# Editing a helical minibinder against a hemerythrin domain

The starting design was an 87-residue minibinder with three helices and an arginine-rich N-terminal loop. It had no reliably modelled position on its target, a hemerythrin domain-containing protein from a Planctomycetota bacterium. All structures, and all judgments of whether an edit raised, lowered or preserved binding, were computed rather than measured.

Target sequence: MDAIQLLKRDHDQFRALLEKLEETSDRAIKARSALFHSLKAELVAHETIEEEILYPTMAEHRSAEDIVAHSYEEHHVIDVLLDELETLSFEDEAWSAKAHVLKENLEHHLEDEEEDLFPKALRLLSAEERADLGDEMEERQDEVLEAAVAHPHARVDKPR

Starting design: MRRRRPLTPEELAIRRRTAELLAEFEREVEELARREGLSEAEAFAIQHQARIAARVARRLADRGHGEAARRVAGAFEDMRREVFGDD

Folding the sequences together gives this model.
């Protein structure tokens, strides 16, 4: 699969997960927890393949250095919000407000990538390069997610 | 526009089996939700975890990692037993 097509599919999954998470009521704490952990697992795997594979490759091009640096900072903001949400009790009154802030920041990040980063990647990388990156990214994503699937109650964190 | 190599009969069988398992599991979760009063969000969360496992198993099979694909499929089967209590 082309690297950009892979990431766009992940973005669609994030939008679906965010929509379902927003639909949880204060009564649905088990659902809230399950949706959050699914979102976090997918996000961690998604960020891992971008940070380890796509972003370094794009940063070899001077015209992409600023976009890539911006994308890393957006990941950092999302990571902080994910950690804070995992630390809060799911029934905490602040949980919903912080989840909304995560949604706003994640959606903004997805839009920034789709409108700026991905078009830049299409210009800078050949179709063959994107296909090769996509294969590497899929394999790495599966490695990260395989650990999450094998240990469904374990905490999911970015690999070292 | 990379063309994928032809899948082996074993890889095709794993793809078919995981797709069948996912479809069955999604229907079973929907029935469970109606019977037990699960919210739509709860049913979706359970089904999404299964979708992750099925996707990973399919991709491992497609890459020729049949043992890993079977392990992930086994974890999927364990998840199904945990949700429904099939022993």
């Amino acid at each position: 699969m082309d690297a950009i097509q892979l990431l766009k599919r992940d973005h669609d999954q994030f939008r679906a997960l965010l929509e379902k998470l927003e639909e949880t009521s204060d009564r649905a704490i088990k659902a809230r927890s399950a949706l959050f952990h699914s979102l976090k697992a997918e996000l961690v795997a998604h960020e891992t393949i971008e940070e380890e594979i796509l972003y370094p490759t794009m940063a070899e091009h001077r015209s992409a250095e600023d976009i890539v640096a911006h994308s890393y900072e957006e990941h950092h903001v999302i990571d902080v919000l994910l950690d804070e949400l995992e630390t809060l009790s799911f029934e905490d009154e602040a949980w919903s407000a912080k989840a909304h802030v995560l949604k706003e920041n994640l959606e903004h990040h997805l839009e920034d990538e789709e409108e700026d980063l991905f078009p830049k990647a299409l210009r800078l990388l050949s179709a063959e390069e994107r296909a090769d990156l996509g294969d590497e990214m899929e394999e790495r994503q599966d490695e990260v997610l395989e650990a999450a699937v094998a240990h469904p109650h374990a905490r999911v964190d970015k690999p070292r | 526009m990379r063309r994928r190599r032809p899948l082996t009969p074993e890889e095709l069988a794993i793809r078919r089996r995981t797709a069948e398992l996912l479809a069955e599991f999604e229907r079973e979760v929907e029935e469970l939700a109606r019977r037990e009063g699960l919210s739509e969000a709860e049913a979706f969360a359970i089904q999404h975890q299964a979708r992750i496992a099925a996707r990973v198993a399919r991709r491992l099979a497609d890459r020729g990692h049949g043992e890993a694909a079977r392990r992930v499929a086994g974890a999927f089967e364990d998840m199904r037993r945990e949700v429904f209590g099939d022993d």

Each variant was compared with the parent sequence, meaning the best design up to that point.

## Helices 2 and 3

The binder with Q49N was predicted to be comparable to the parent sequence. The edit shortened Gln49 in helix 2 while keeping its amide. Neither form settled into a dependable pose, so there were no contacts to compare.

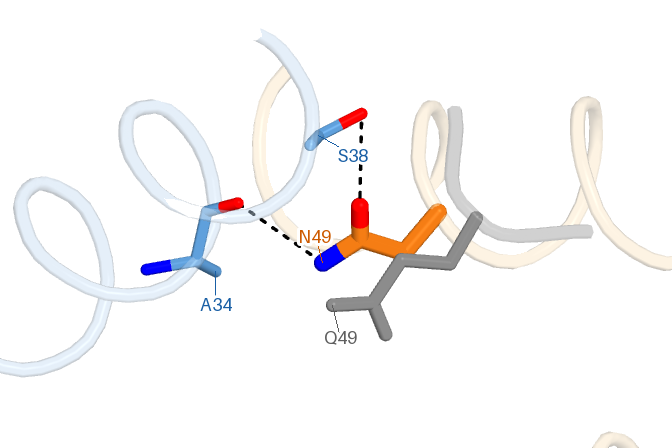
Q49N near target Ala34 and Ser38, with the old side chain in gray, the new one in orange and target residues in blue. The close-ups each come from a single predicted structure, whose polar contacts are dashed; some don't hold up in repeat predictions, and the text doesn't count them.

Carrying A41Y, the binder formed a weaker modelled interaction than the parent sequence. A large aromatic ring replaced a methyl group in helix 2. The extra bulk may have been hard to accommodate, but both poses were too uncertain to show this.

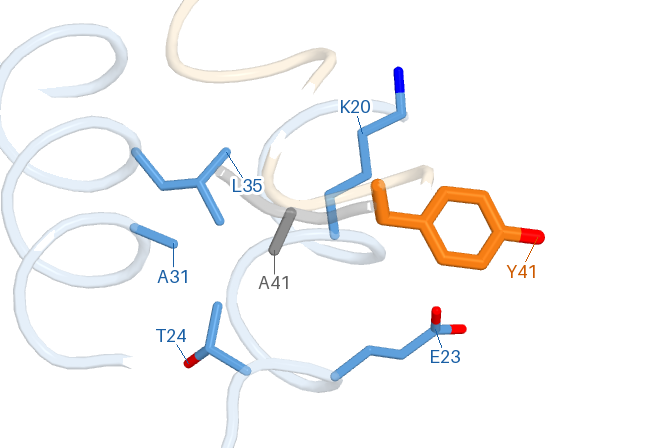
A41Y with target Lys20, Glu23, Thr24, Ala31 and Leu35.

With A75S, the target was expected to be held about equally tightly. This variant could be placed on the target, and Ser75 in helix 3 just grazed target Val149. A hydroxyl has little to offer a hydrocarbon side chain, which may explain the lack of gain.

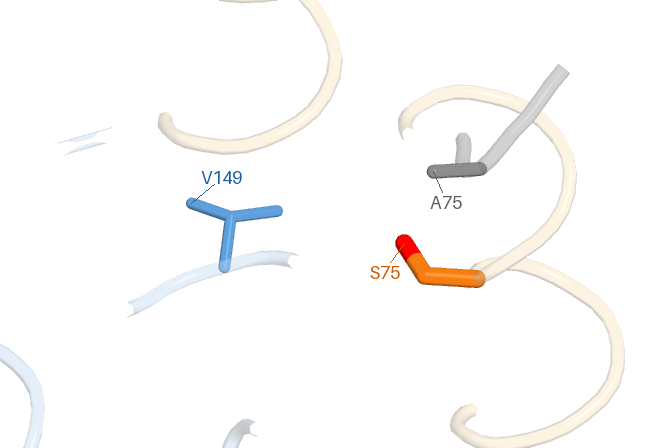
A75S beside target Val149.

The edit F44W had no net effect on predicted binding. Trp44 in helix 2 lay against target Leu17 and Lys20, whose long carbon chain can support an aromatic ring. The parent sequence offered no firm pose for comparison and stayed in place.

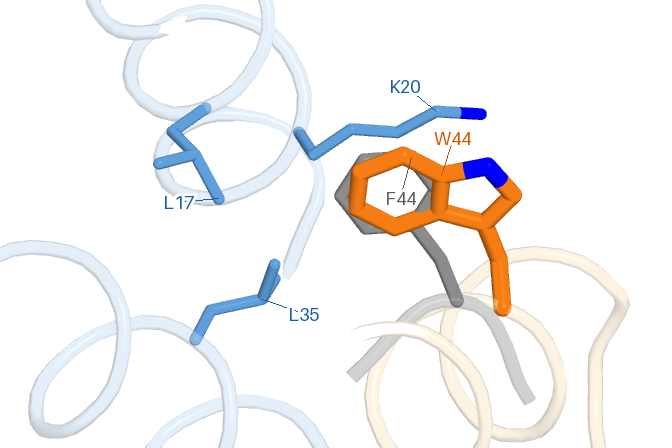
F44W with target Leu17, Lys20 and Leu35.

## The N-terminal loop and helix 2

The R2N variant was a comparable predicted hit to the parent sequence. It traded a positive charge in the binder's N-terminal loop for a small neutral amide, and the pose remained unresolved.

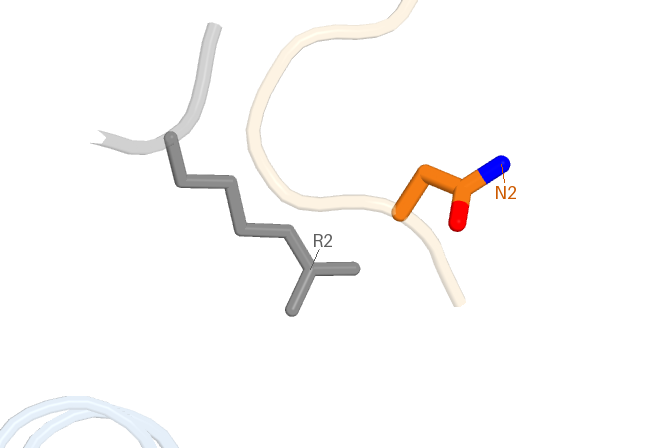
R2N, with the old binder laid onto the new pose and no target residue close enough to draw.

Carrying R2L, the binder matched the parent sequence in computed binding. A hydrophobic side chain at the same loop position also left its placement uncertain.

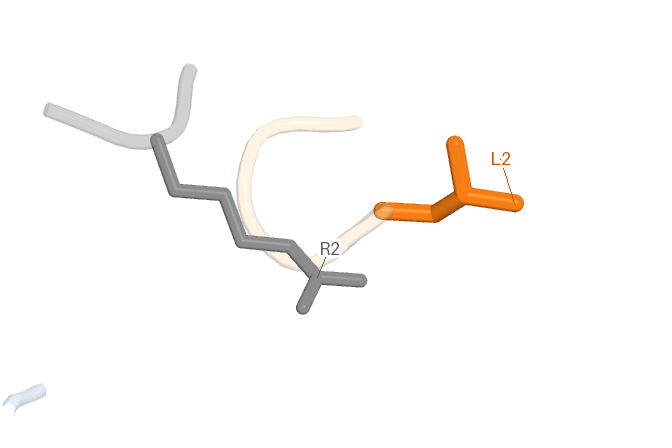
R2L, with the old binder laid onto the new pose and no target residue within drawing range.

With V56K, the target was predicted to be held more weakly. The edit put a long, charged side chain in place of compact Val56 in helix 2. Lysine is costly to bury, which is one possible reason, though neither design had a pose firm enough to check.

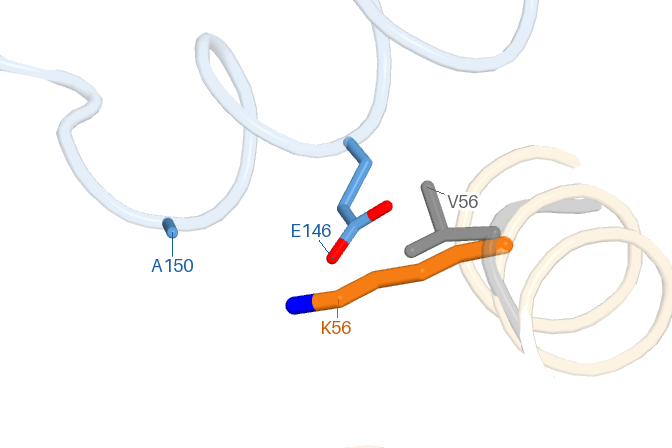
V56K near target Glu146 and Ala150, with the old binder laid onto the new pose.

The edit R2V left predicted binding about the same, again without a trustworthy pose. With asparagine, leucine and valine all performing like arginine, binder position 2 appeared to matter little in this background.

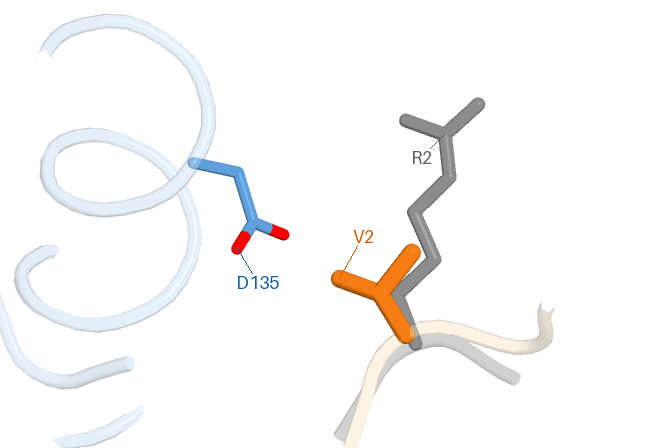
R2V near target Asp135, with the old binder laid onto the new pose.

## The end of helix 3 and the middle of helix 2

The binder with V83R was predicted to be a stronger hit than the parent sequence. It adopted a defined pose, yet Arg83, near the end of helix 3, made no lasting contact with the target, so contacts did not explain the gain. Arginine favors a helix more than valine does and may have steadied the binder itself. V83R was carried forward.

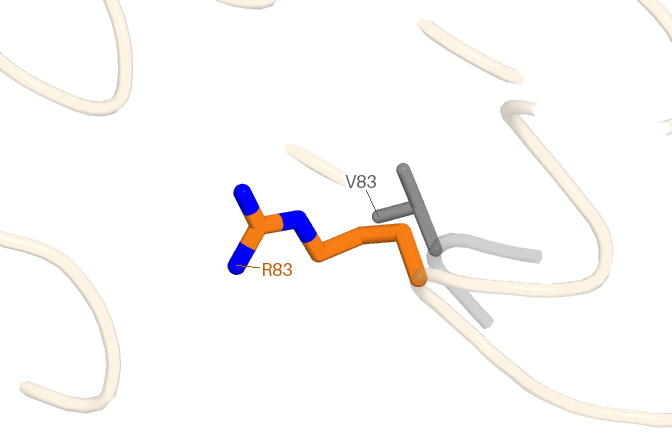
V83R, with no target residue close enough to draw.

Carrying F44Y, the binder formed a modelled interaction that matched that of the new parent sequence. Phe44 had rested on target Lys20 and Leu35, whereas Tyr44 kept only Lys20. Together with the tryptophan result, this suggested that the site tolerated different aromatic rings without rewarding a larger or more polar one.

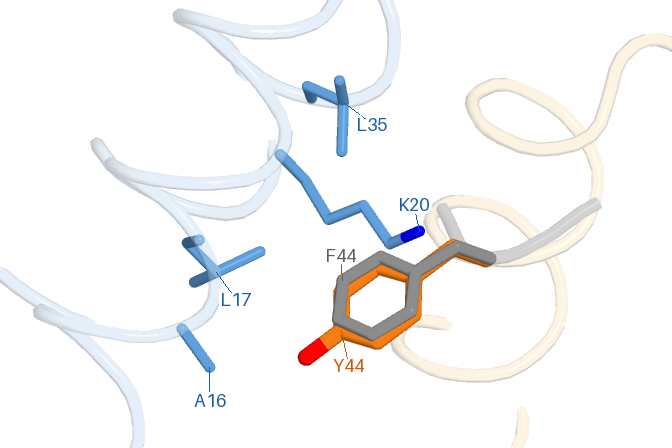
F44Y with target Ala16, Leu17, Lys20 and Leu35.

With I52L, the target was expected to be held more tightly. Ile52 in helix 2 had leaned on target Glu42. Leu52 kept that contact and also reached target Leu145 and Val149, while binder Ala75 lost touch with Val149. Leucine branches farther from the backbone than isoleucine, which plausibly let it fit this hydrophobic patch better. I52L joined V83R in the parent sequence.

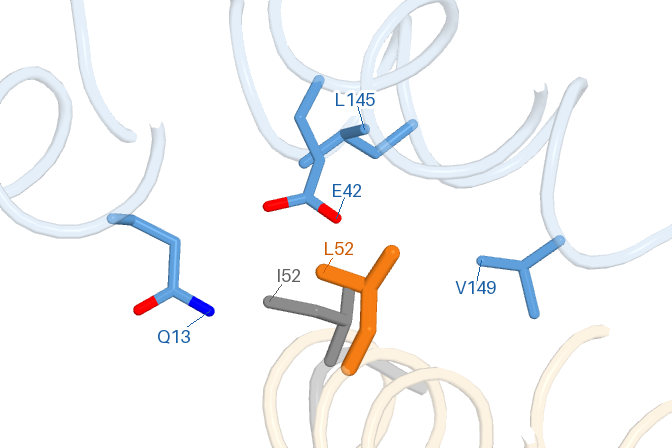
I52L with target Gln13, Glu42, Leu145 and Val149.

The edit E82D brought no net change in computed binding. Glu82 in helix 3 had only brushed target His153, and the shorter Asp82 had no persistent partner. That glancing contact seemed to be worth little.

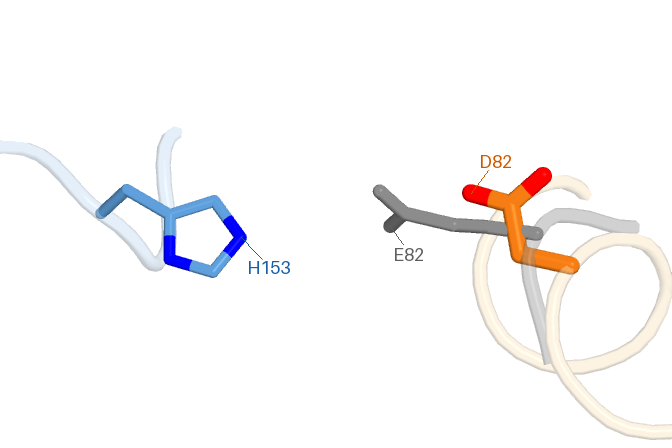
E82D near target His153.

## The start of helix 2 and the face of helix 3

The E42I variant was predicted to be a far weaker hit than the parent sequence. Binder Glu42, early in helix 2, had made only faint contact with target Lys30 and Ala31, yet with isoleucine there the pose became unreliable. The size of the loss suggested that this position needed a polar or acidic group, or could not take a branched hydrophobic one.

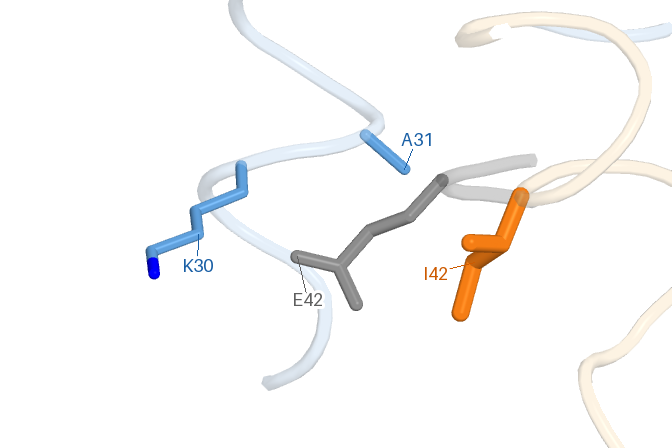
Binder edit E42I near target Lys30 and Ala31.

Carrying V72I, the binder formed a weaker predicted interaction than the parent sequence. Val72 in helix 3 had sat against target Glu146, and Ile72 added Val149 and Ala150. The broader contact did not account for the decline, though the extra carbon may have crowded the neighboring helices. Touching more of the target was no guarantee of a better design.

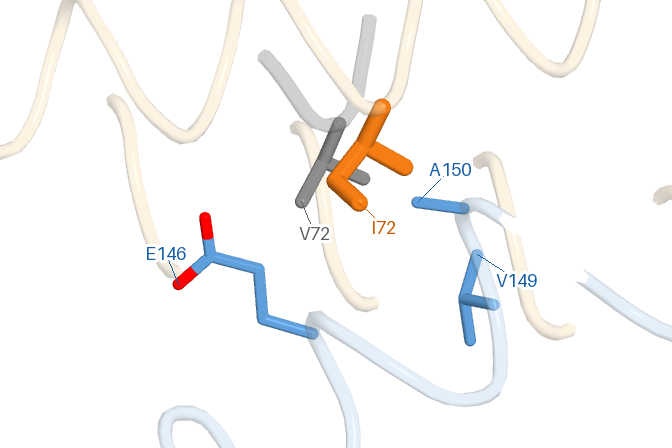
V72I with target Glu146, Val149 and Ala150.

With E42D, the target was predicted to be held far more tightly. Where binder Glu42 had skimmed target Lys30 and Ala31, Asp42 hydrogen-bonded to both the backbone and the side chain of target Ser25, and nestled against Ala28 and Ala31. The shorter acid probably held its carboxylate at the right distance from this target loop, making bonds that an isoleucine side chain could not.

Other contacts shifted too. Binder Ala41 met target Glu23, Ala45 met Ala31, and Phe44 exchanged Leu35 for Leu17. Farther along helix 2, binder Arg59 and Arg63 stopped pressing against target Glu138 and Glu139, respectively. E42D was carried forward.

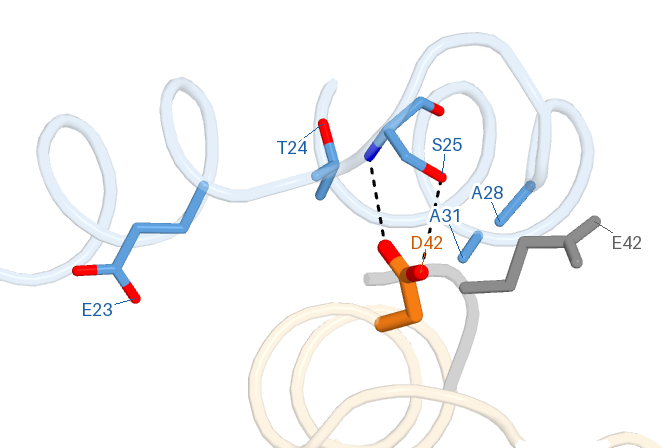
Binder edit E42D with target Glu23, Thr24, Ser25, Ala28 and Ala31, with the old binder laid onto the new pose.

## Helix 1 and the loop after helix 2

The edit L32M had no net effect on predicted binding. Neither Leu32 nor Met32 in helix 1 engaged the target consistently, and both are hydrophobic and at home in a helix. Elsewhere, binder Arg63 regained its packing against target Glu139, to no evident benefit.

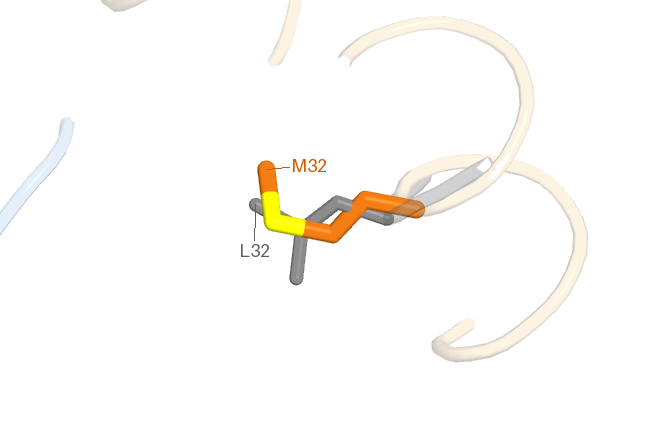
L32M, with no target residue near enough to draw.

The binder with H65R was predicted to be comparable to the parent sequence. His65, in the loop after helix 2, had hydrogen-bonded to target Glu139 and lain against it. Arg65 instead formed a salt bridge with target Glu143, while binder Arg63 traded its salt bridge with Glu139 for plain packing. The gains and losses apparently canceled, and the edit was not kept.

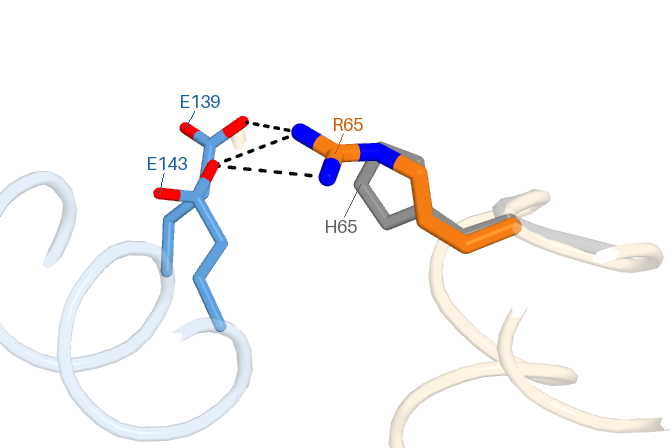
H65R with target Glu139 and Glu143.

## The whole interface

The best design combined V83R+I52L+E42D. It had a confidently modelled interface and was predicted to bind far better than the starting design.

Final design: MRRRRPLTPEELAIRRRTAELLAEFEREVEELARREGLSEADAFAIQHQARLAARVARRLADRGHGEAARRVAGAFEDMRRERFGDD

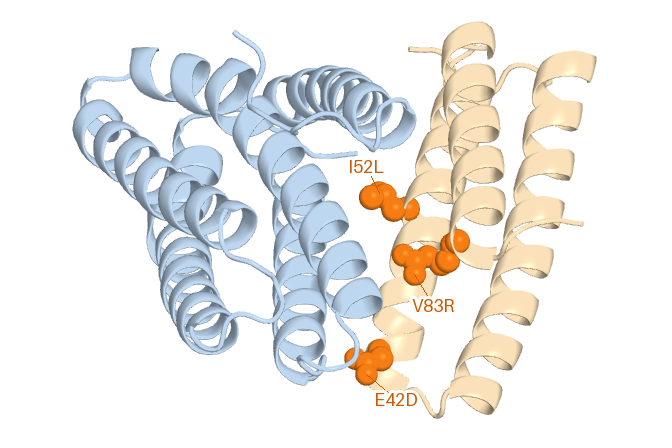
The final complex, with the target in pale blue, the binder in pale orange and the side chains that differ from the start as orange spheres.

The predictions favored a binder that laid helix 2 along the target, supported by helix 3. At one end, they favored a short acid at binder position 42 to hydrogen-bond with target Ser25. Beside it, small Ala41 and Ala45 fitted against the target, and position 44 covered target Leu17 and Lys20 with an aromatic ring.

In the middle, the models favored leucine at binder position 52, which finally lay against target Ser38, Glu42 and Val149. They preferred valine to the alternatives tried at binder positions 56 and 72, near target Leu145, Glu146 and Val149. Binder His48 and Arg55 supplied polar partners for target Glu42.

At the other end, the target's acidic surface was met by positive and polar side chains. Binder Arg59 paired with target Asp142, despite lying near the like-charged target Arg9. Binder Arg63 paired with target Glu138, Glu139 and Asp142, His65 with Glu139, and Arg71 with Glu146. These arginines were never edited, so their importance was inferred from the structure alone.

Away from the contact surface, the predictions favored arginine over valine at binder position 83 and were indifferent to the edits tried at 2, 32 and 82. They argued against a bulky ring at 41, lysine at 56, extra bulk at 72 and, most strongly, a hydrophobic isoleucine at 42.